Student: Which surface does this minibinder cover on UPF0435 protein GK0418 from Geobacillus?

The target sequence: MDLSKRSAENVAYMIEQLKQKLKVLNLDAIKPSHFSEEWYDELRDIYEMVMKRETFSPSEMQAIVEELGSLRKK

The 71-residue starting binder: HMTVPELDRELRRLREDLRSAETFLAEIAARIRAGGGTPAMHRLAKLFFYAVERLRRAIALTEQRRREAAQ

The predicted pose of the binder on its target:
């Protein structure tokens, strides 16, 4: 996936991949529609860091999910 | 009450989590130094700093419980 291009499709892709990687299933608070292109670069930074790793501790998951929550639409 | 072997297993887990969180924080700091210091990266660094501090406190508490269980 070429994430250099800002798009709603790329936002949706990153959110779905993050949900699968972090094992956050079926949470309404983490849906692609809740994220806009306004914070695209920040979302991509989080995505790239998360996708480099294979596993996450509960503390790491909590921190990442909190930051994703701060990037949601108001 | 947890037994000594149970506490030793928990300490191993907590220490592994601490090393992982410290490594992740170092990676965030490296990205910030490379010019990727967005507000999100700074906020994530702060969140990981707090996670590291919580892990250190949990380890200290668990070490105390282990000393007590071994008496």
């Amino acid at each position: 996936m070429d994430l250099s291009k800002r798009s709603a499709e790329n936002v949706a892709y990153m959110i779905e991949q993050l949900k699968q990687k972090l094992k956050v299933l079926n949470l309404d608070a983490i849906k692609p529609s809740h994220f806009s292109e306004e914070w695209y670069d920040e979302l991509r930074d989080i995505y790239e860091m998360v996708m480099k790793r294979e596993t996450f501790s509960p503390s790491e998951m909590q921190a990442i999910v909190e930051e994703l929550g701060s990037l949601r639409k108001k | 009450h947890m037994t000594v072997p149970e506490l030793d297993r928990e300490l191993r887990r907590l220490r592994e989590d601490l090393r992982s969180a410290e490594t992740f924080l170092a990676e965030i700091a490296a990205r910030i130094r490379a010019g990727g210091g967005t507000p999100a990266m700074h906020r994530l660094a702060k969140l990981f700093f707090y996670a590291v501090e919580r892990l250190r406190r949990a380890i200290a508490l668990t070490e105390q419980r282990r000393r007590e269980a071994a008496q």

Tutor: It covers a mostly helical surface, where the target's hydrophobic Ile46, Met49, Ala63 and Ile64 lie among acidic residues such as Glu42, Asp45, Glu60 and Glu67, beside a loop carrying Arg53, Phe56 and Ser57. The binder meets it with two helices and their connecting loop. All structures and outcomes are computed rather than measured, with effects on binding inferred by scoring predicted interfaces. Each variant is built on and compared with the reference, the best design so far.

Student: What does S20Q, in the binder's first helix, do?

Tutor: It is far inferior by the score. Ser20 hydrogen-bonds to the target's Arg53 and Glu60, whereas the variant cannot be placed reliably. Glutamine may be too long for that polar site.

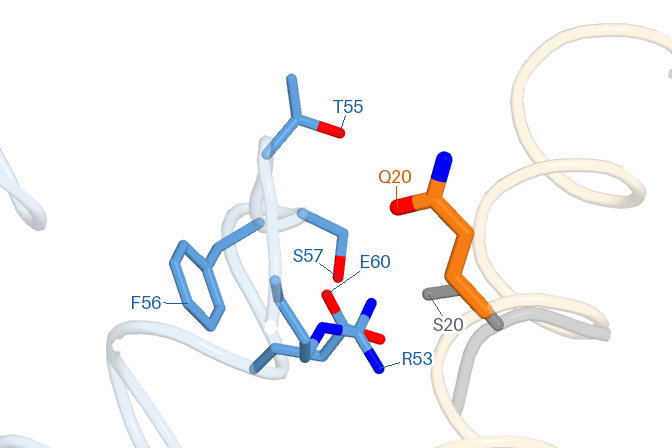
S20Q, with the old side chain gray, the new one orange and target residues, including Arg53 and Glu60, blue. Throughout, dashed lines are the polar contacts of just the one model drawn; only those that persist from model to model count as bonds in the text.

Student: And L44A, in the second helix?

Tutor: By the score, that is also far inferior. Leu44 rests against the target's Glu67, and with alanine no dependable complex emerges. The methyl group probably leaves too much space unfilled.

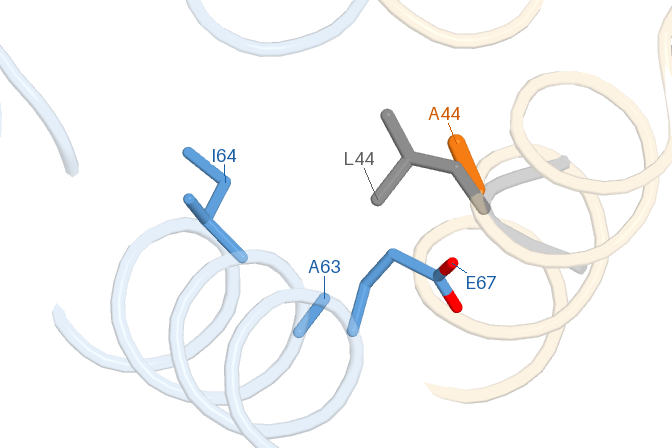
L44A, laid onto the earlier design's pose, with target Ala63, Ile64 and Glu67.

Student: How about F48H, one turn along?

Tutor: The score rates it far inferior. Phe48 lies against target Glu60, Ala63 and Ile64, while the histidine variant's placement is uncertain. A smaller, more polar ring likely suits that partly hydrophobic patch poorly.

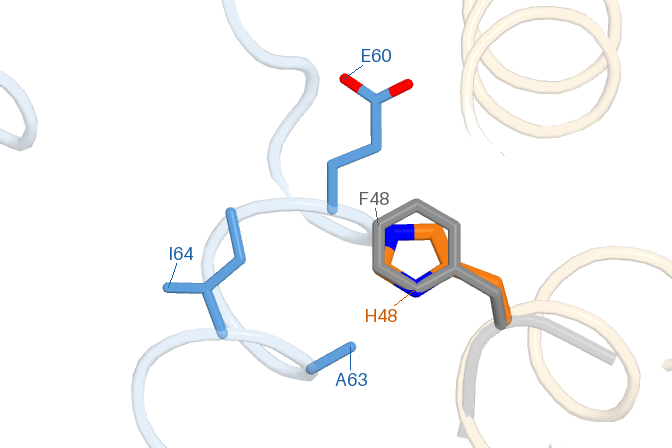
F48H beside target Glu60, Ala63 and Ile64.

Student: What happens with D17N, in the first helix?

Tutor: It is inferior by the score. Asp17 touches the target's Ser57; asparagine yields no trustworthy arrangement. Their shapes are similar, so the charge or hydrogen-bonding pattern may matter.

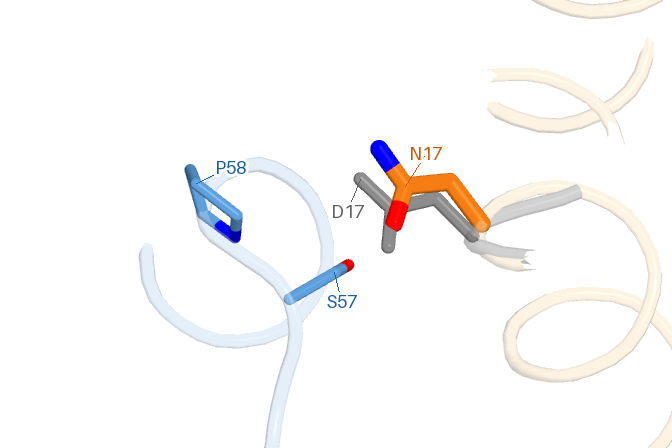
D17N near target Ser57 and Pro58.

Student: And D17A?

Tutor: Far inferior by the score, with the docking again unresolved. Alanine removes the whole carboxylate near target Ser57, which suggests that this polar group is useful.

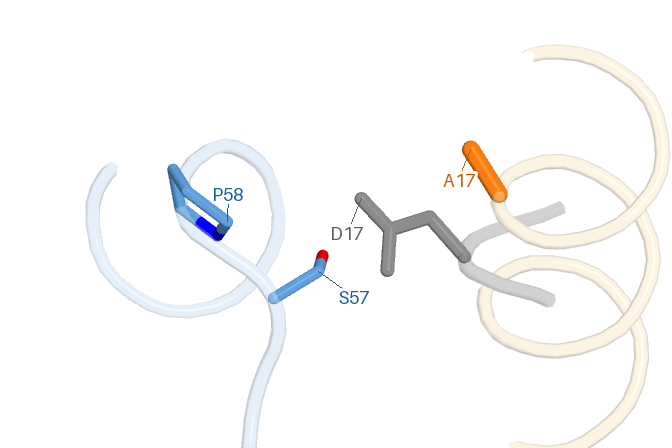
D17A near target Ser57 and Pro58.

Student: What about P39G, where the second helix begins?

Tutor: This variant is far superior by the score and becomes the reference. Proline and glycine both only graze target Glu42, but the binder's distant Asp17 gains hydrogen bonds to target Ser57 and Ser59, including the latter's backbone. Glycine's flexibility may let the helices settle differently.

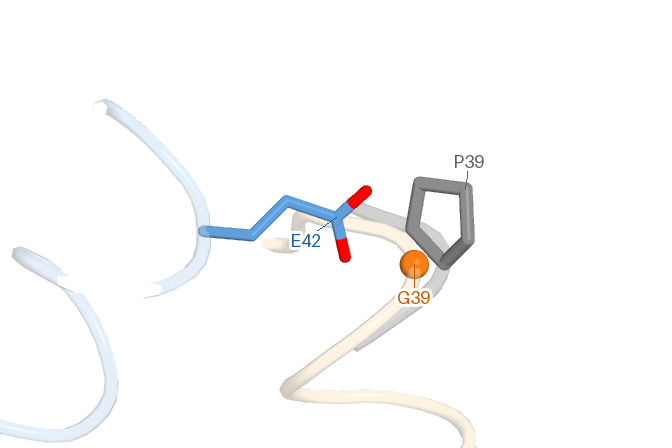
P39G with target Glu42.

Student: With Gly39 carried forward, how does T23E fare?

Tutor: It comes out inferior by the score. Thr23, in the first helix, has no consistent partner, and glutamate merely brushes target Arg53. The binder's Asp17 loses its new hydrogen bonds, and its Arg43 sits near the target's like-charged Lys74, either of which could contribute.

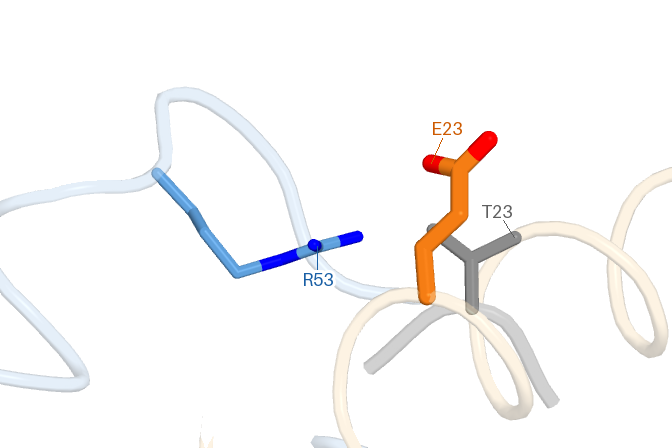
T23E with target Arg53.

Student: What does L47F do in the second helix?

Tutor: The result is inferior by the score. Leu47 spans target Ala63, Glu66 and Glu67; phenylalanine keeps only Ala63. The binder's Glu27 gains a salt bridge to target Lys52, but its Asp17 leaves target Ser57, as though the bulky ring shifts the binder.

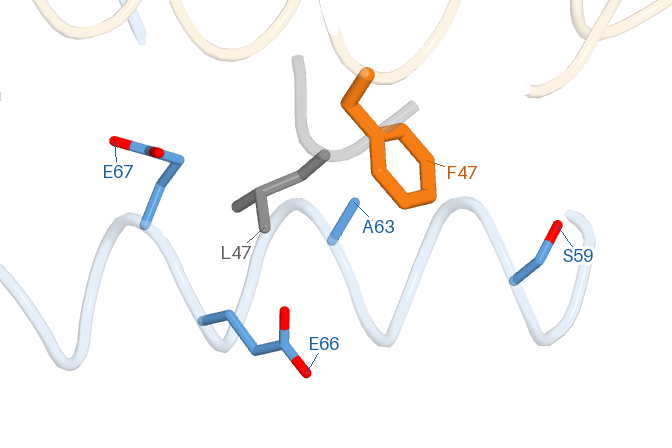
L47F among target Ser59, Ala63, Glu66 and Glu67.

Student: And A45E, in the same helix?

Tutor: By the score it is far inferior. Neither side chain consistently reaches the target, so local contacts don't explain it, although the binder's Asp17 loses its hydrogen bonds to the target's serines.

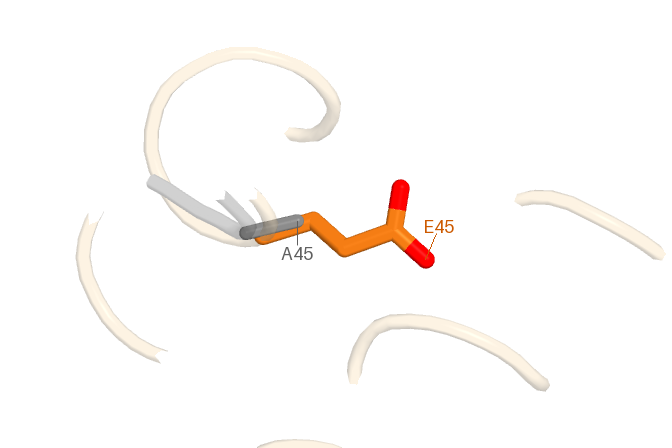
A45E, with no target residue close enough to draw.

Student: How does I28V, in the first helix, compare?

Tutor: It is far inferior by the score. Valine actually packs against target Met49, which Ile28 only skims in the reference, yet the binder's Asp17 parts from target Ser57. Closer packing here may come at the expense of the fit elsewhere.

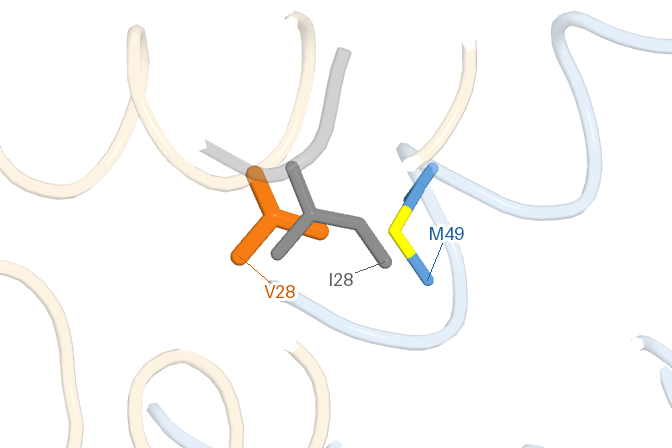
I28V beside target Met49.

Student: What about D17E?

Tutor: The score marks it far inferior. Glutamate still touches target Ser57 but lacks aspartate's hydrogen bonds to Ser57 and Ser59, and the binder's Glu27 loses a salt bridge to target Arg53. Charge alone seems insufficient without the appropriate length.

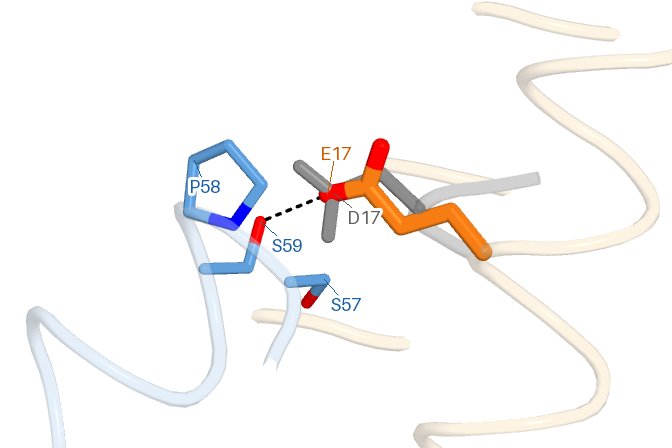
D17E with target Ser57, Pro58 and Ser59.

Student: And F24V, further along that helix?

Tutor: That substitution is far inferior by the score. Phe24 nestles among target Met49, Arg53, Phe56, Glu60 and Ile64, while valine reaches only Arg53. The binder's Asp17 also loses target Ser57. The broad ring appears to be a central anchor.

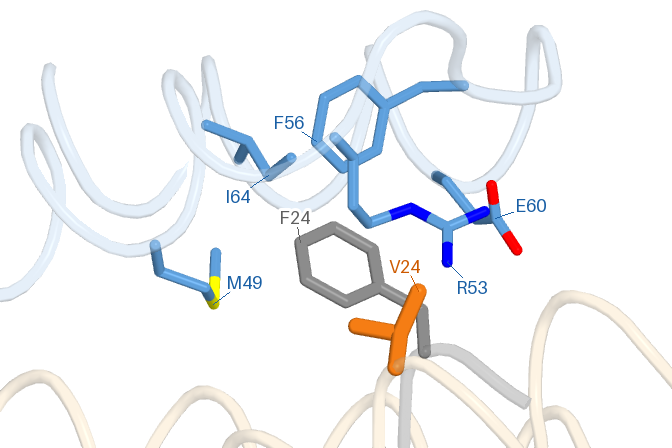
F24V among target Met49, Arg53, Phe56, Glu60 and Ile64.

Student: What does D17R give?

Tutor: A variant far inferior by the score, with no convincing bound position. Long, positive arginine presumably cannot replace a short acceptor of hydrogen bonds from target Ser57 and Ser59.

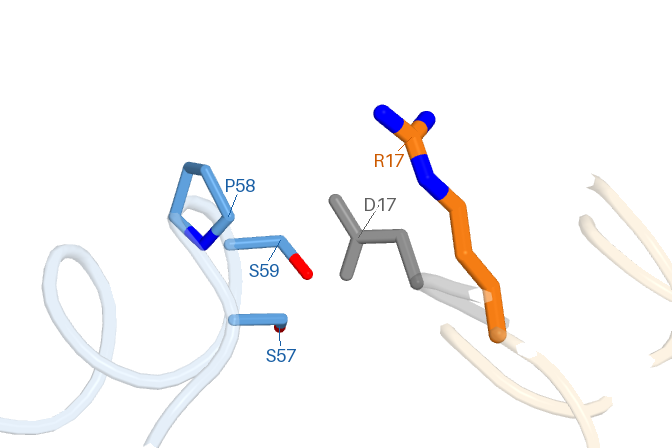
D17R with target Ser57, Pro58 and Ser59.

Student: How about M41I, early in the second helix?

Tutor: It is superior by the score and is carried forward in the reference. Met41 contacts target Asp45, Ile46 and Met49, while isoleucine keeps just Asp45. The binder's Leu44 meanwhile trades target Glu67 for Ile46. That better hydrophobic match may explain the gain.

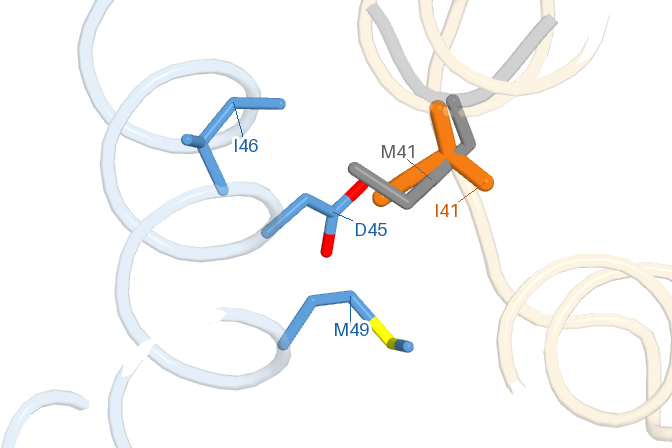
M41I beside target Asp45, Ile46 and Met49.

Student: And A40I, next door?

Tutor: By the score, it is far inferior. Isoleucine retains alanine's contacts with target Glu42 and Ile46 and adds Glu67 and Leu71, but the binder's Asp17 loses its hydrogen bonds. Extra bulk at this end may tilt the other out of alignment.

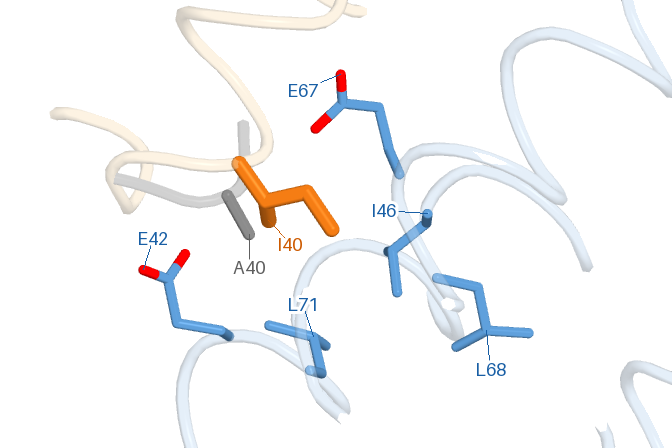
A40I among target Glu42, Ile46, Glu67 and Leu71.

Student: What happens with L47M?

Tutor: It proves far inferior by the score. Methionine preserves leucine's packing against target Ala63 and Glu66 but not Glu67, and the binder's Asp17 hydrogen bonds disappear. Leucine's branched shape seems to matter beyond its hydrophobicity.

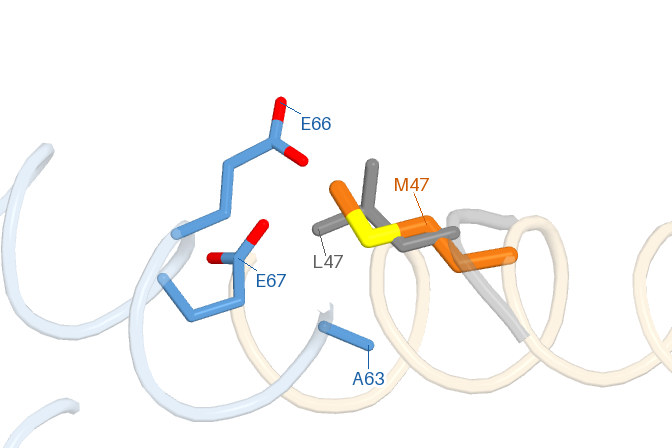
L47M with target Ala63, Glu66 and Glu67.

Student: What about G37A, in the connecting loop?

Tutor: The score rates it superior, making it the reference. Either residue makes only glancing contact with target Asp45. The binder's Ile41 now packs against target Ile46, and its Arg31 leaves the target's like-charged Lys52, though it also gives up a salt bridge to Glu48. Alanine may steady the loop in a useful shape.

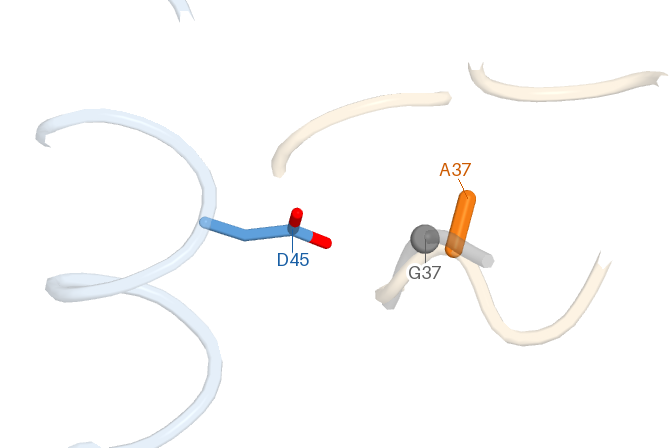
G37A near target Asp45.

Student: And V52I, in the second helix?

Tutor: It is about level by the score, so the reference keeps valine. Neither residue has a lasting target contact, which fits the outcome, although the binder's Ile41 slips off target Ile46.

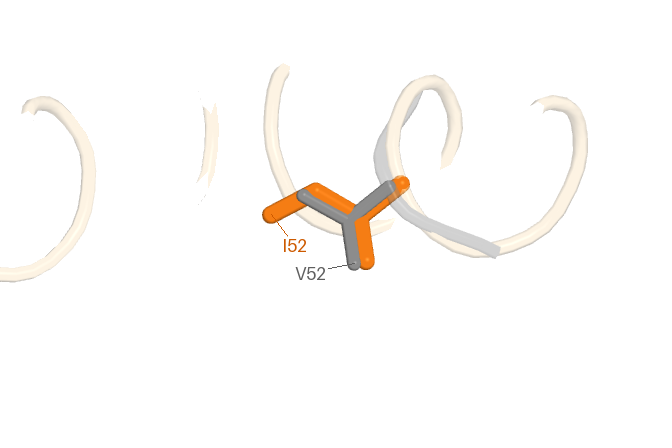
V52I, with no target residue near enough to show.

Student: How does L47K fare?

Tutor: It is far inferior by the score. Lysine keeps leucine's contacts with target Ala63 and Glu66 and forms a salt bridge with Glu67, but the binder's Asp17 loses target Ser57 and the Ser59 backbone. Pairing charges locally apparently cannot repay that loss.

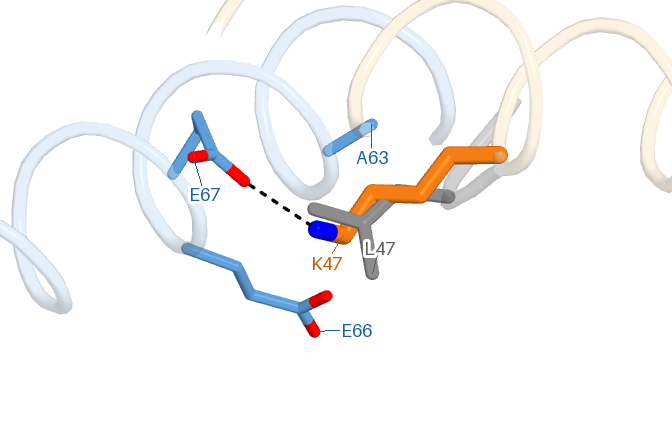
L47K with target Ala63, Glu66 and Glu67.

Student: Which design is best overall?

Tutor: The one carrying G37A/P39G/M41I, which is far superior to the start by the score and has a confidently predicted interface.

Its sequence: HMTVPELDRELRRLREDLRSAETFLAEIAARIRAGGATGAIHRLAKLFFYAVERLRRAIALTEQRRREAAQ

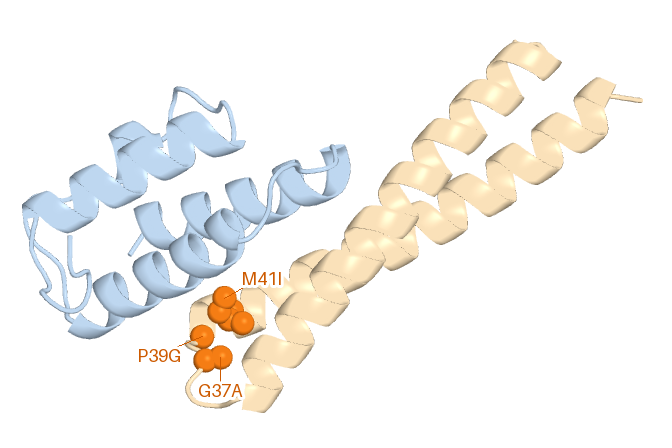
The whole final complex, with the target pale blue, the binder pale orange and the side chains changed by G37A/P39G/M41I as orange spheres.

Student: So what does this target want from a binder?

Tutor: On the binder's first helix, the predictions favor short polar side chains beside a large aromatic one: Asp17 for target Ser57 and Ser59, Ser20 for target Arg53 and Glu60, and Phe24 for the patch around target Met49, Phe56 and Ile64. Isoleucine is preferred to valine at binder position 28.

On the second helix they favor hydrophobic Leu44, Leu47 and Phe48 around target Ala63. In and near the binder's loop, they prefer alanine at 37 and 40, glycine at 39 and isoleucine at 41. The binder's Glu27, Arg31 and Arg43 supply modelled salt bridges, though no substitution tests them.

They argue against shrinking the binder's hydrophobic anchors, enlarging its positions 20 or 40, placing glutamate at 23 or 45, or replacing Asp17 or Leu47. A new local contact is not expected to improve binding if it costs the binder's Asp17 its hydrogen bonds.